# Fitting an antibody to a patchwork of charges and rings

An antibody at this site has to satisfy three kinds of chemistry at once. Acidic side chains lie near clusters of arginine and lysine, with aromatic rings between them, so a group that suits one patch may be repelled by the next. The target was a nucleotidyltransferase domain-containing protein from Bacteroidota, and the binder was an antibody Fv.

Target sequence: MLTFNHSGLLVPDNKIASTIQELENEFVSKIASIKRREIFEAYVKYNEDFKKVCNLDKLHQWIDGSYVTKKINPGDIDLLTFVDNSIVSQLGSKLDDFVYPKSELLYGVDAYIIEVYPENHPNNFRYRGDVAYWLDRFTKTRRIRGNKLSKGFLEIKS

Starting Fv: VH: EVQLVQSGAEVKKPGASVKVSCKASGYTFTDYLMHWVRQAPGQGLEWIGYIIPEDGGTTYRRKFQGRVTMTADTSTSTVYMELSSLRSEDTAVYYCARAKNYEEYFAYWGQGTLVTVSS VL: DVQVTQSPSSLSASVGDRVTITCRSSQSFSKKYADEALSWYLHKPGKAPQLLIYEASIRASGVPDRFSGSGSGTDFTLTISSLQPEDFATYYCQQSSPRSYTFGQGTKVEIK

Co-folded model of the target and the binder:
Amino acid sequence: MLTFNHSGLLVPDNKIASTIQELENEFVSKIASIKRREIFEAYVKYNEDFKKVCNLDKLHQWIDGSYVTKKINPGDIDLLTFVDNSIVSQLGSKLDDFVYPKSELLYGVDAYIIEVYPENHPNNFRYRGDVAYWLDRFTKTRRIRGNKLSKGFLEIKS
Amino acid sequence: EVQLVQSGAEVKKPGASVKVSCKASGYTFTDYLMHWVRQAPGQGLEWIGYIIPEDGGTTYRRKFQGRVTMTADTSTSTVYMELSSLRSEDTAVYYCARAKNYEEYFAYWGQGTLVTVSS
Amino acid sequence: DVQVTQSPSSLSASVGDRVTITCRSSQSFSKKYADEALSWYLHKPGKAPQLLIYEASIRASGVPDRFSGSGSGTDFTLTISSLQPEDFATYYCQQSSPRSYTFGQGTKVEIK
């Protein structure tokens, strides 16, 4: 069950464990919006194509932005996908369709990738830096009247 | 108040190394990245890289990969930048700079350290 | 990596002139965050750089209102509405992306 503050933002102000089913229930079924249904269907298609290209059974993602708020008609869905560094290196430009700007053009999804380096990998610091960078962005709104508001976002392993 | 105080000017010969320090005060040292930026005479500002003081993780601009090493000493709240295999074009003023967390701008700067490389 | 190009590289102007400096990034690395990642700095010899504008358009504390920033996406502008004698300096834009903090090459503003 997801909790929102008086501004329609997720709480607590951190990553919140969720599922695709909870995402659909809370942000599509409970909010009357044709746009939200269309975005959700594009997101499902995005995930199917992503899994196929990467030969993965599951994806690990953070979902952010106005889509995971009480806003009636958000313009898109914002997300990050965590991908093992070896897969990113192997596929290279084949992943371009799944990140901004092409992901927006093809799917209507504002998407980015975090390359995962295991804890013992000499490049693990890159992963930690990327996680800290996006955690900072995803726990705040854009500046509104001089202020950024704190908020939560969803973590989905599907 | 946030203060970044750098070590003094250095004169080095080509091929040597230099290690510049930046001592931080007025904030929780391990909560923020520390960046290094330089300016050679007649040139623009050039970002070198950053260090994550919490765990020692670094990211360097590709141009400097292999010649630069950044370290942090949390017990003294001090960051070090070491540049090796010095050349005359490494003559520059070196600045440490802090952003607020991972925000995109540098509000706090050290006073700068002149490194001169001459034969 | 995002590359950032300033124009012009130098200019001469008189006190009281309106001065415009442009900054162009090679790509918008983010739909939502590229504008928030754009900042402008003033730099004079012998001094540390001074933040003027952050998030493309917000003046830093203590910066006179003759300085303004605008633009979005890949094209950004710093304007000095009425140039003052203390404003001759080199100006830099800077755009950040994950792991890449790129300065423009600078614009030297000289007073005639």
């Amino acid at each position: 069950m997801l909790t929102f503050n008086h501004s329609g933002l997720l709480v607590p102000d951190n990553k919140i464990a969720s599922t695709i089913q909870e995402l659909e229930n809370e942000f599509v079924s409970k909010i009357a919006s044709i746009k939200r249904r269309e975005i959700f269907e594009a997101y499902v298609k995005y995930n199917e194509d992503f899994k196929k290209v990467c030969n993965l059974d599951k994806l690990h993602q953070w979902i952010d932005g106005s889509y995971v708020t009480k806003k009636i008609n958000p313009g898109d869905i914002d997300l990050l996908t965590f991908v093992d560094n070896s897969i990113v290196s192997q596929l290279g430009s084949k992943l371009d369709d799944f990140v901004y700007p092409k992901s927006e053009l093809l799917y209507g999804v504002d998407a980015y990738i975090i390359e995962v380096y295991p804890e013992n990998h000499p490049n693990n610091f890159r992963y930690r830096g990327d996680v800290a960078y996006w955690l900072d962005r995803f726990t705040k709104t854009r500046r509104i009247r001089g202020n950024k508001l704190s908020k939560g976002f969803l973590e989905i392993k599907s | 108040e946030v203060q970044l105080v750098q070590s003094g000017a250095e004169v080095k010969k080509p091929g040597a190394s230099v290690k510049v320090s930046c001592k931080a005060s007025g904030y929780t040292f391990t909560d923020y990245l520390m960046h290094w930026v330089r300016q050679a005479p007649g040139q623009g500002l050039e970002w070198i890289g950053y260090i994550i003081p919490e765990d020692g993780g670094t990211t360097y601009r590709r141009k400097f990969q292999g010649r630069v090493t950044m370290t942090a000493d949390t017990s003294t709240s001090t960051v070090y930048m070491e540049l090796s295999s010095l050349r005359s074009e490494d003559t520059a003023v070196y600045y440490c700079a802090r952003a607020k967390n991972y925000e995109e701008y540098f509000a706090y700067w050290g006073q700068g350290t002149l490194v001169t490389v001459s034969s | 990596d995002v590359q950032v190009t300033q124009s012009p590289s130098s200019l001469s102007a008189s006190v009281g002139d309106r001065v415009t400096i442009t900054c162009r990034s090679s790509q918008s690395f983010s739909k939502k965050y590229a504008d928030e990642a754009l900042s402008w700095y003033l730099h004079k010899p012998g001094k540390a750089p001074q933040l003027l504008i952050y998030e493309a358009s917000i003046r830093a504390s203590g910066v006179p209102d003759r300085f303004s920033g605008s633009g979005s996406g890949t094209d950004f502008t710093l304007t000095i509405s009425s140039l003052q004698p203390e404003d001759f300096a080199t100006y830099y834009c800077q755009q950040s992306s994950p792991r890449s903090y790129t300065f423009g090459q600078g614009t030297k503003v000289e007073i005639k």

All structures and changes in binding described here were predicted by a computer model, and none was observed in an experiment. Residues are numbered sequentially along each chain. Antibody residues are marked heavy or light, and the others belong to the target.

## The helical face around Y133

Design 1 combined heavy T59L + light Y33D and ranked worse than the start. Light Y33, in CDR-L1, had rested against the target's W134 and R137, while heavy T59 only grazed F125. The variant could not be placed reliably, so its contacts were unknown. Trading a packed ring for a small acid was a plausible cost, though the two swaps were not tested separately.

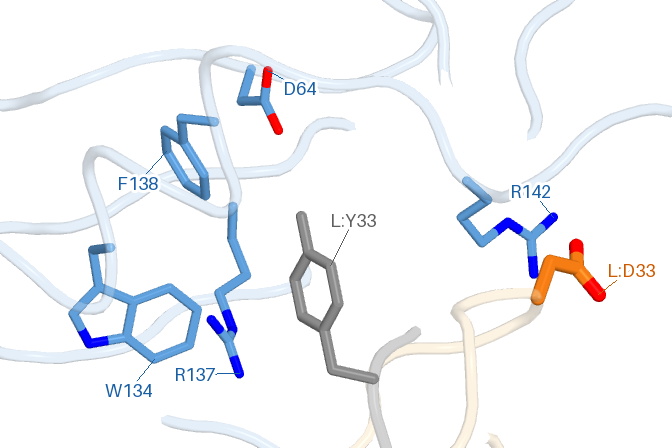
Light Y33D, laid onto the earlier pose near W134 and R137, with the old side chain in gray, the new one in orange and target residues in blue. Dashes in these pictures mark polar contacts in a single prediction; the description keeps to bonds found in a majority of the models.

Design 2, heavy Y102G + heavy E104F, scored below the start. In CDR-H3, glycine kept the backbone hydrogen bond to R137 but lost the tyrosine's packing on A132 and Y133. Phenylalanine still lay against Y133, without the glutamate's hydrogen bond to that ring or its salt bridge to R137. Light E36 picked up R137, and light P98 lost W134. The start remained the running best.

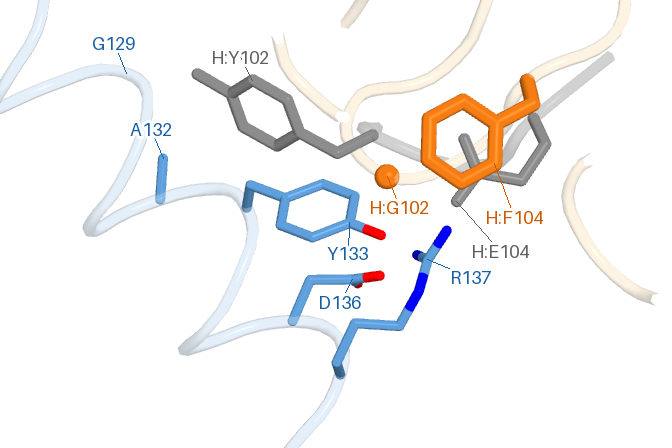
Heavy Y102G + heavy E104F beside the target's A132, Y133 and R137.

With heavy N101R + heavy E104F + light Y101W, design 3 ranked better than the start. The arginine brushed R128, G129 and A132, where asparagine had made no lasting contact. Light position 101 had no stable contact before or after. The phenylalanine behaved as in design 2, and light E36 again paired with R137, while light E55 lost K148 and light P98 lost W134. These contacts did not clearly explain the gain. All three swaps were carried forward.

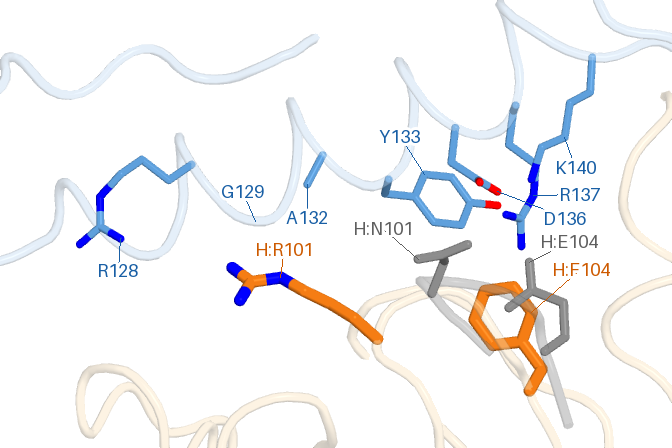
Heavy E104F + heavy N101R with the target's R128, G129, A132, Y133 and R137.

Design 4 added heavy F104L + light F29Y and scored above design 3, becoming the running best. Leucine packed against Y133 as phenylalanine had, so that contact needed no ring. Light Y29 stayed at the fringe of Y100 and Y112, and light E55 regained its salt bridge to K148. The smaller leucine may have fitted more easily, but either swap could have been responsible.

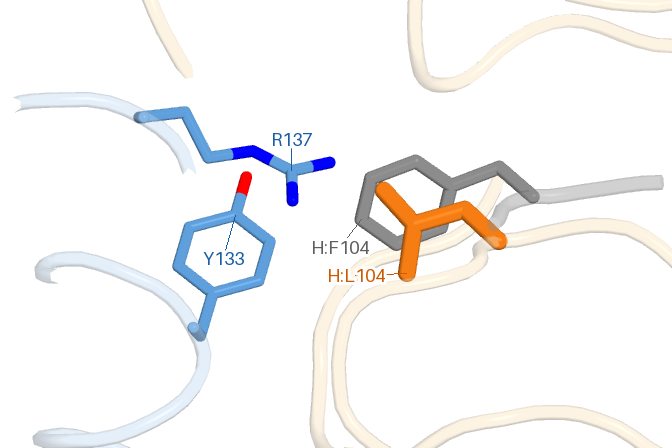
Heavy F104L next to the target's Y133 and R137.

Design 5, heavy G57E + heavy R101I + light Y29N, ranked far worse than design 4. The contacts made this hard to explain. The glutamate gained a salt bridge to R128 and packing on F125, while isoleucine kept contact with G129 and removed a positive charge near R128. Asparagine gave up only a faint touch on Y100. Stripping water from the new polar groups may have cost more than the contacts returned.

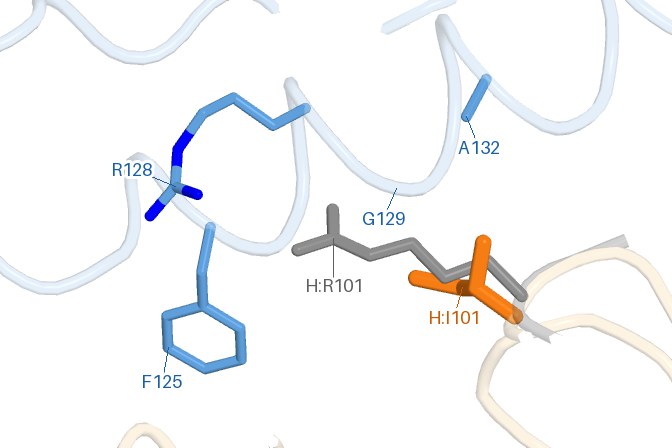
Heavy R101I near the target's F125, R128, G129 and A132.

## CDR-L1 and its neighboring loops

Light S30N + light K32H put design 6 below the running best in the ranking. Asparagine packed more closely on Y112, and histidine hydrogen-bonded to D76, D78 and D110, but the lysine's salt bridge to D64 was gone. Histidine is mostly uncharged at neutral pH, and this cluster of acids probably preferred a full positive charge.

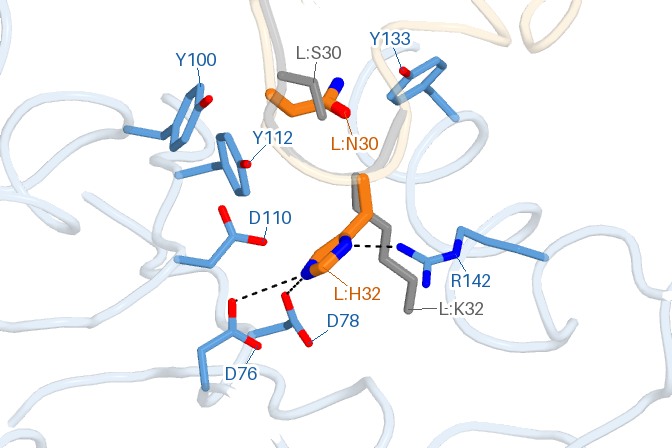
Light K32H + light S30N among the target's D76, D78, D110 and Y112.

Design 7 carried light S28G + light Y33M and scored far below design 4. Methionine lay against Y133 and W134, losing the tyrosine's contact with R137, while light position 28 remained marginal. The antibody shifted, parting heavy I52 from F125 and heavy D55 from R128. Together with design 1, this suggested that the flat tyrosine ring suited W134 and R137, although both designs included a second swap.

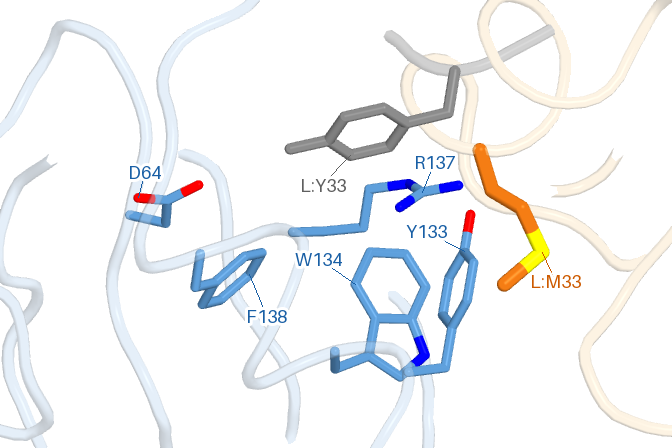
Light Y33M beside the target's Y133, W134 and R137.

Design 8, heavy Y102G + light Y29L, ranked better than design 4 and took over as the running best. Glycine gave up packing on Y133 and D136, but its backbone now hydrogen-bonded to D136 and K148 as well as R137. Leucine settled against Y112, which the tyrosine had only skimmed. The pose moved: heavy R101 left the like-charged R128 and paired with D136, and heavy Q65 met F125. In exchange, heavy D55 lost R128, heavy I52 lost F125, and heavy R62 approached the positive R126.

Glycine's flexibility may have let CDR-H3 sit closer. The same swap had been part of the lower-ranked design 2, however, so either its value depended on its neighbors or the accompanying swaps decided the outcomes.

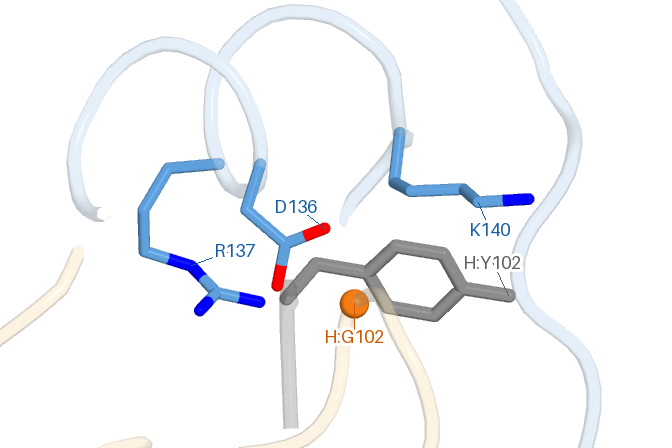
Heavy Y102G near the target's D136, R137 and K140, with the old binder laid onto the new pose.

Design 9 introduced light S28K + light S97K and scored below design 8. Neither lysine found an acid. The first only grazed Y100, as serine had, and the second lost a slight contact with Y133. The pose shifted again, restoring the bridge from heavy D55 to R128 and pairing light K31 with D76, but separating heavy R101 from D136. The unpaired charges may have unsettled the fit.

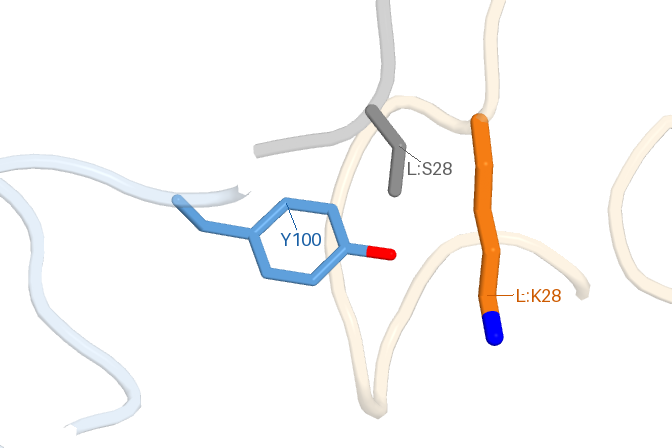
Light S28K next to the target's Y100.

## CDR-L3 and the surface around D130

Design 10, light S30G + light P98W, ranked far worse than the running best. Light P98 had nestled among Y112, D130, Y133 and W134, whereas light S30 made only glancing contacts. No dependable pose emerged for the variant. Tryptophan was probably too bulky for the proline's niche, and both swaps could have loosened their loops.

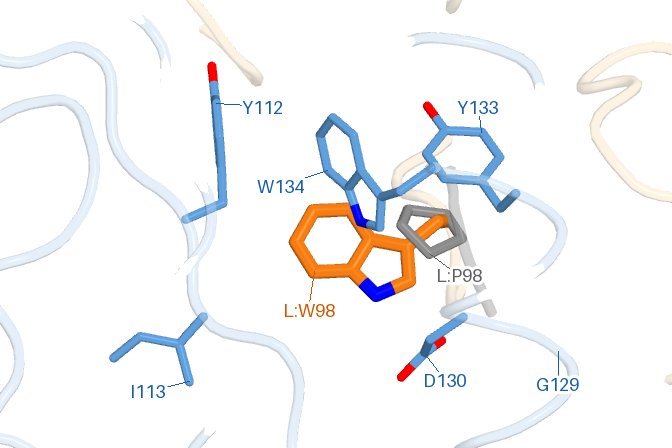
Light P98W among the target's Y112, D130, Y133 and W134.

With light Y54W + light R99H, design 11 scored far below design 8. The framework tryptophan gained packing on R143. Histidine hydrogen-bonded to R126 and D130, but the arginine's salt bridges to E115 and D130 disappeared, as did the bridges from heavy R101 to D136 and heavy E103 to K148. A long cation reaching two acids seemed worth its closeness to R126.

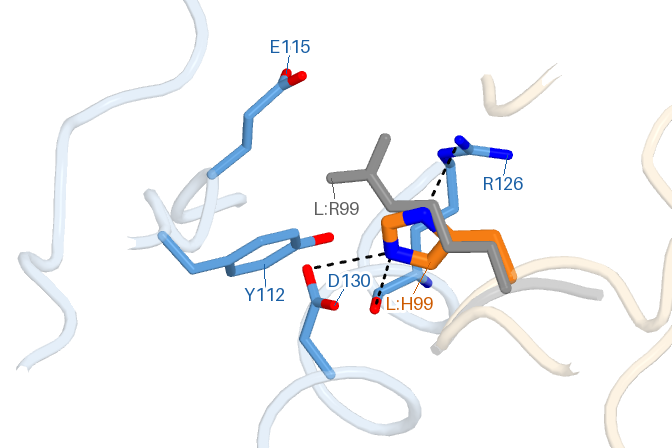
Light R99H with the target's E115, R126 and D130.

## The basic loop at R143 and K148

Design 12 paired heavy R101D + heavy E103S and ranked far worse than design 8. Heavy R101 had bridged to D136, and heavy E103 to both R143 and K148. The variant's placement was too uncertain to read. In the earlier pose, the swaps would have set acid against acid and taken a partner from two bases, a likely reason for the drop.

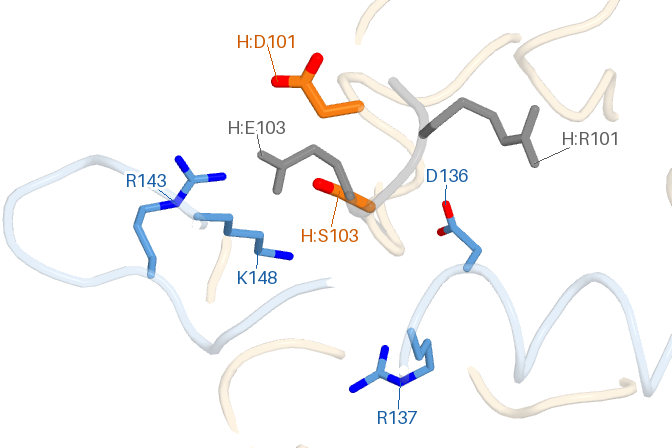
Heavy E103S + heavy R101D near the target's D136, R143 and K148.

Design 13, light E55Y + light S96V, scored far below the running best. In CDR-L2, the glutamate's salt bridges to R143 and K148 gave way to a tyrosine that hardly reached R143. The backbone hydrogen bond from light position 96 to Y133 vanished too, and heavy E103 lost its bridge to K148. Once more, the basic loop appeared to need acidic partners.

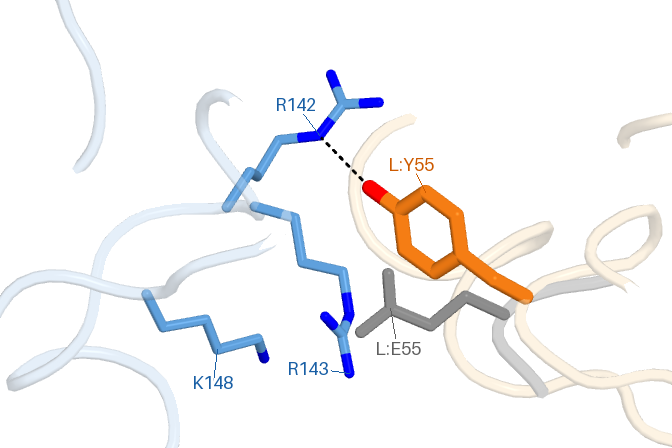
Light E55Y beside the target's R142, R143 and K148.

Design 14 made the swaps heavy E103W + heavy Y105D and ranked far worse than design 8. Tryptophan lay against A132, Y133 and D136 in place of the glutamate's bridges to R143 and K148, and the aspartate found no steady partner. Heavy R101 lost D136, and heavy G102 lost its bonds to D136 and R137. The added packing apparently could not replace this polar network.

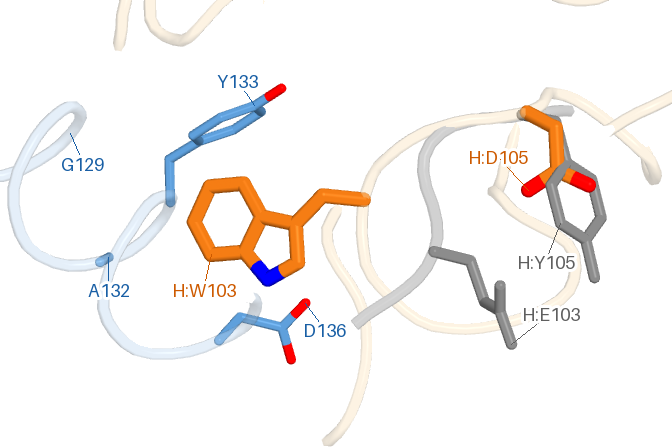
Heavy E103W + heavy Y105D near the target's A132, Y133 and D136, with the old binder laid onto the new pose.

## The interface as a whole

Design 8 was the best overall. It ranked far better than the start, and its interface was predicted with confidence. Its net changes were heavy N101R + heavy Y102G + heavy E104L + light F29L + light Y101W.

Final Fv: VH: EVQLVQSGAEVKKPGASVKVSCKASGYTFTDYLMHWVRQAPGQGLEWIGYIIPEDGGTTYRRKFQGRVTMTADTSTSTVYMELSSLRSEDTAVYYCARAKRGELYFAYWGQGTLVTVSS VL: DVQVTQSPSSLSASVGDRVTITCRSSQSLSKKYADEALSWYLHKPGKAPQLLIYEASIRASGVPDRFSGSGSGTDFTLTISSLQPEDFATYYCQQSSPRSWTFGQGTKVEIK

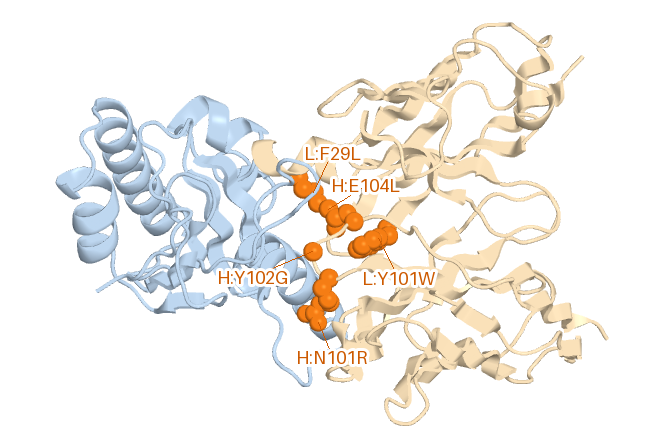
The whole final complex, with the target in pale blue, the binder in pale orange and side chains that differ from the start as orange spheres.

The predictions favored matching charge patch by patch. Acids at heavy E103, light E55 and light E36 served the bases R137, R143 and K148. Cations served the target's acids: heavy R101 at D136, light K31 at E104, light K32 at D64, and light R99 at E115 and D130.

Between these patches, the predictions favored compact packing, with heavy L104 on Y133, light L29 on Y112 and light P98 in its aromatic niche. They also favored the ring of light Y33 against W134 and R137 and, in this setting, a glycine at heavy position 102 bonding through its backbone.

Because the swaps came in groups, each single-position preference remains an inference. On that footing, the changes to avoid were replacing a paired charge with a neutral group, adding charges without partners, removing the ring at light position 33 and crowding the proline's niche.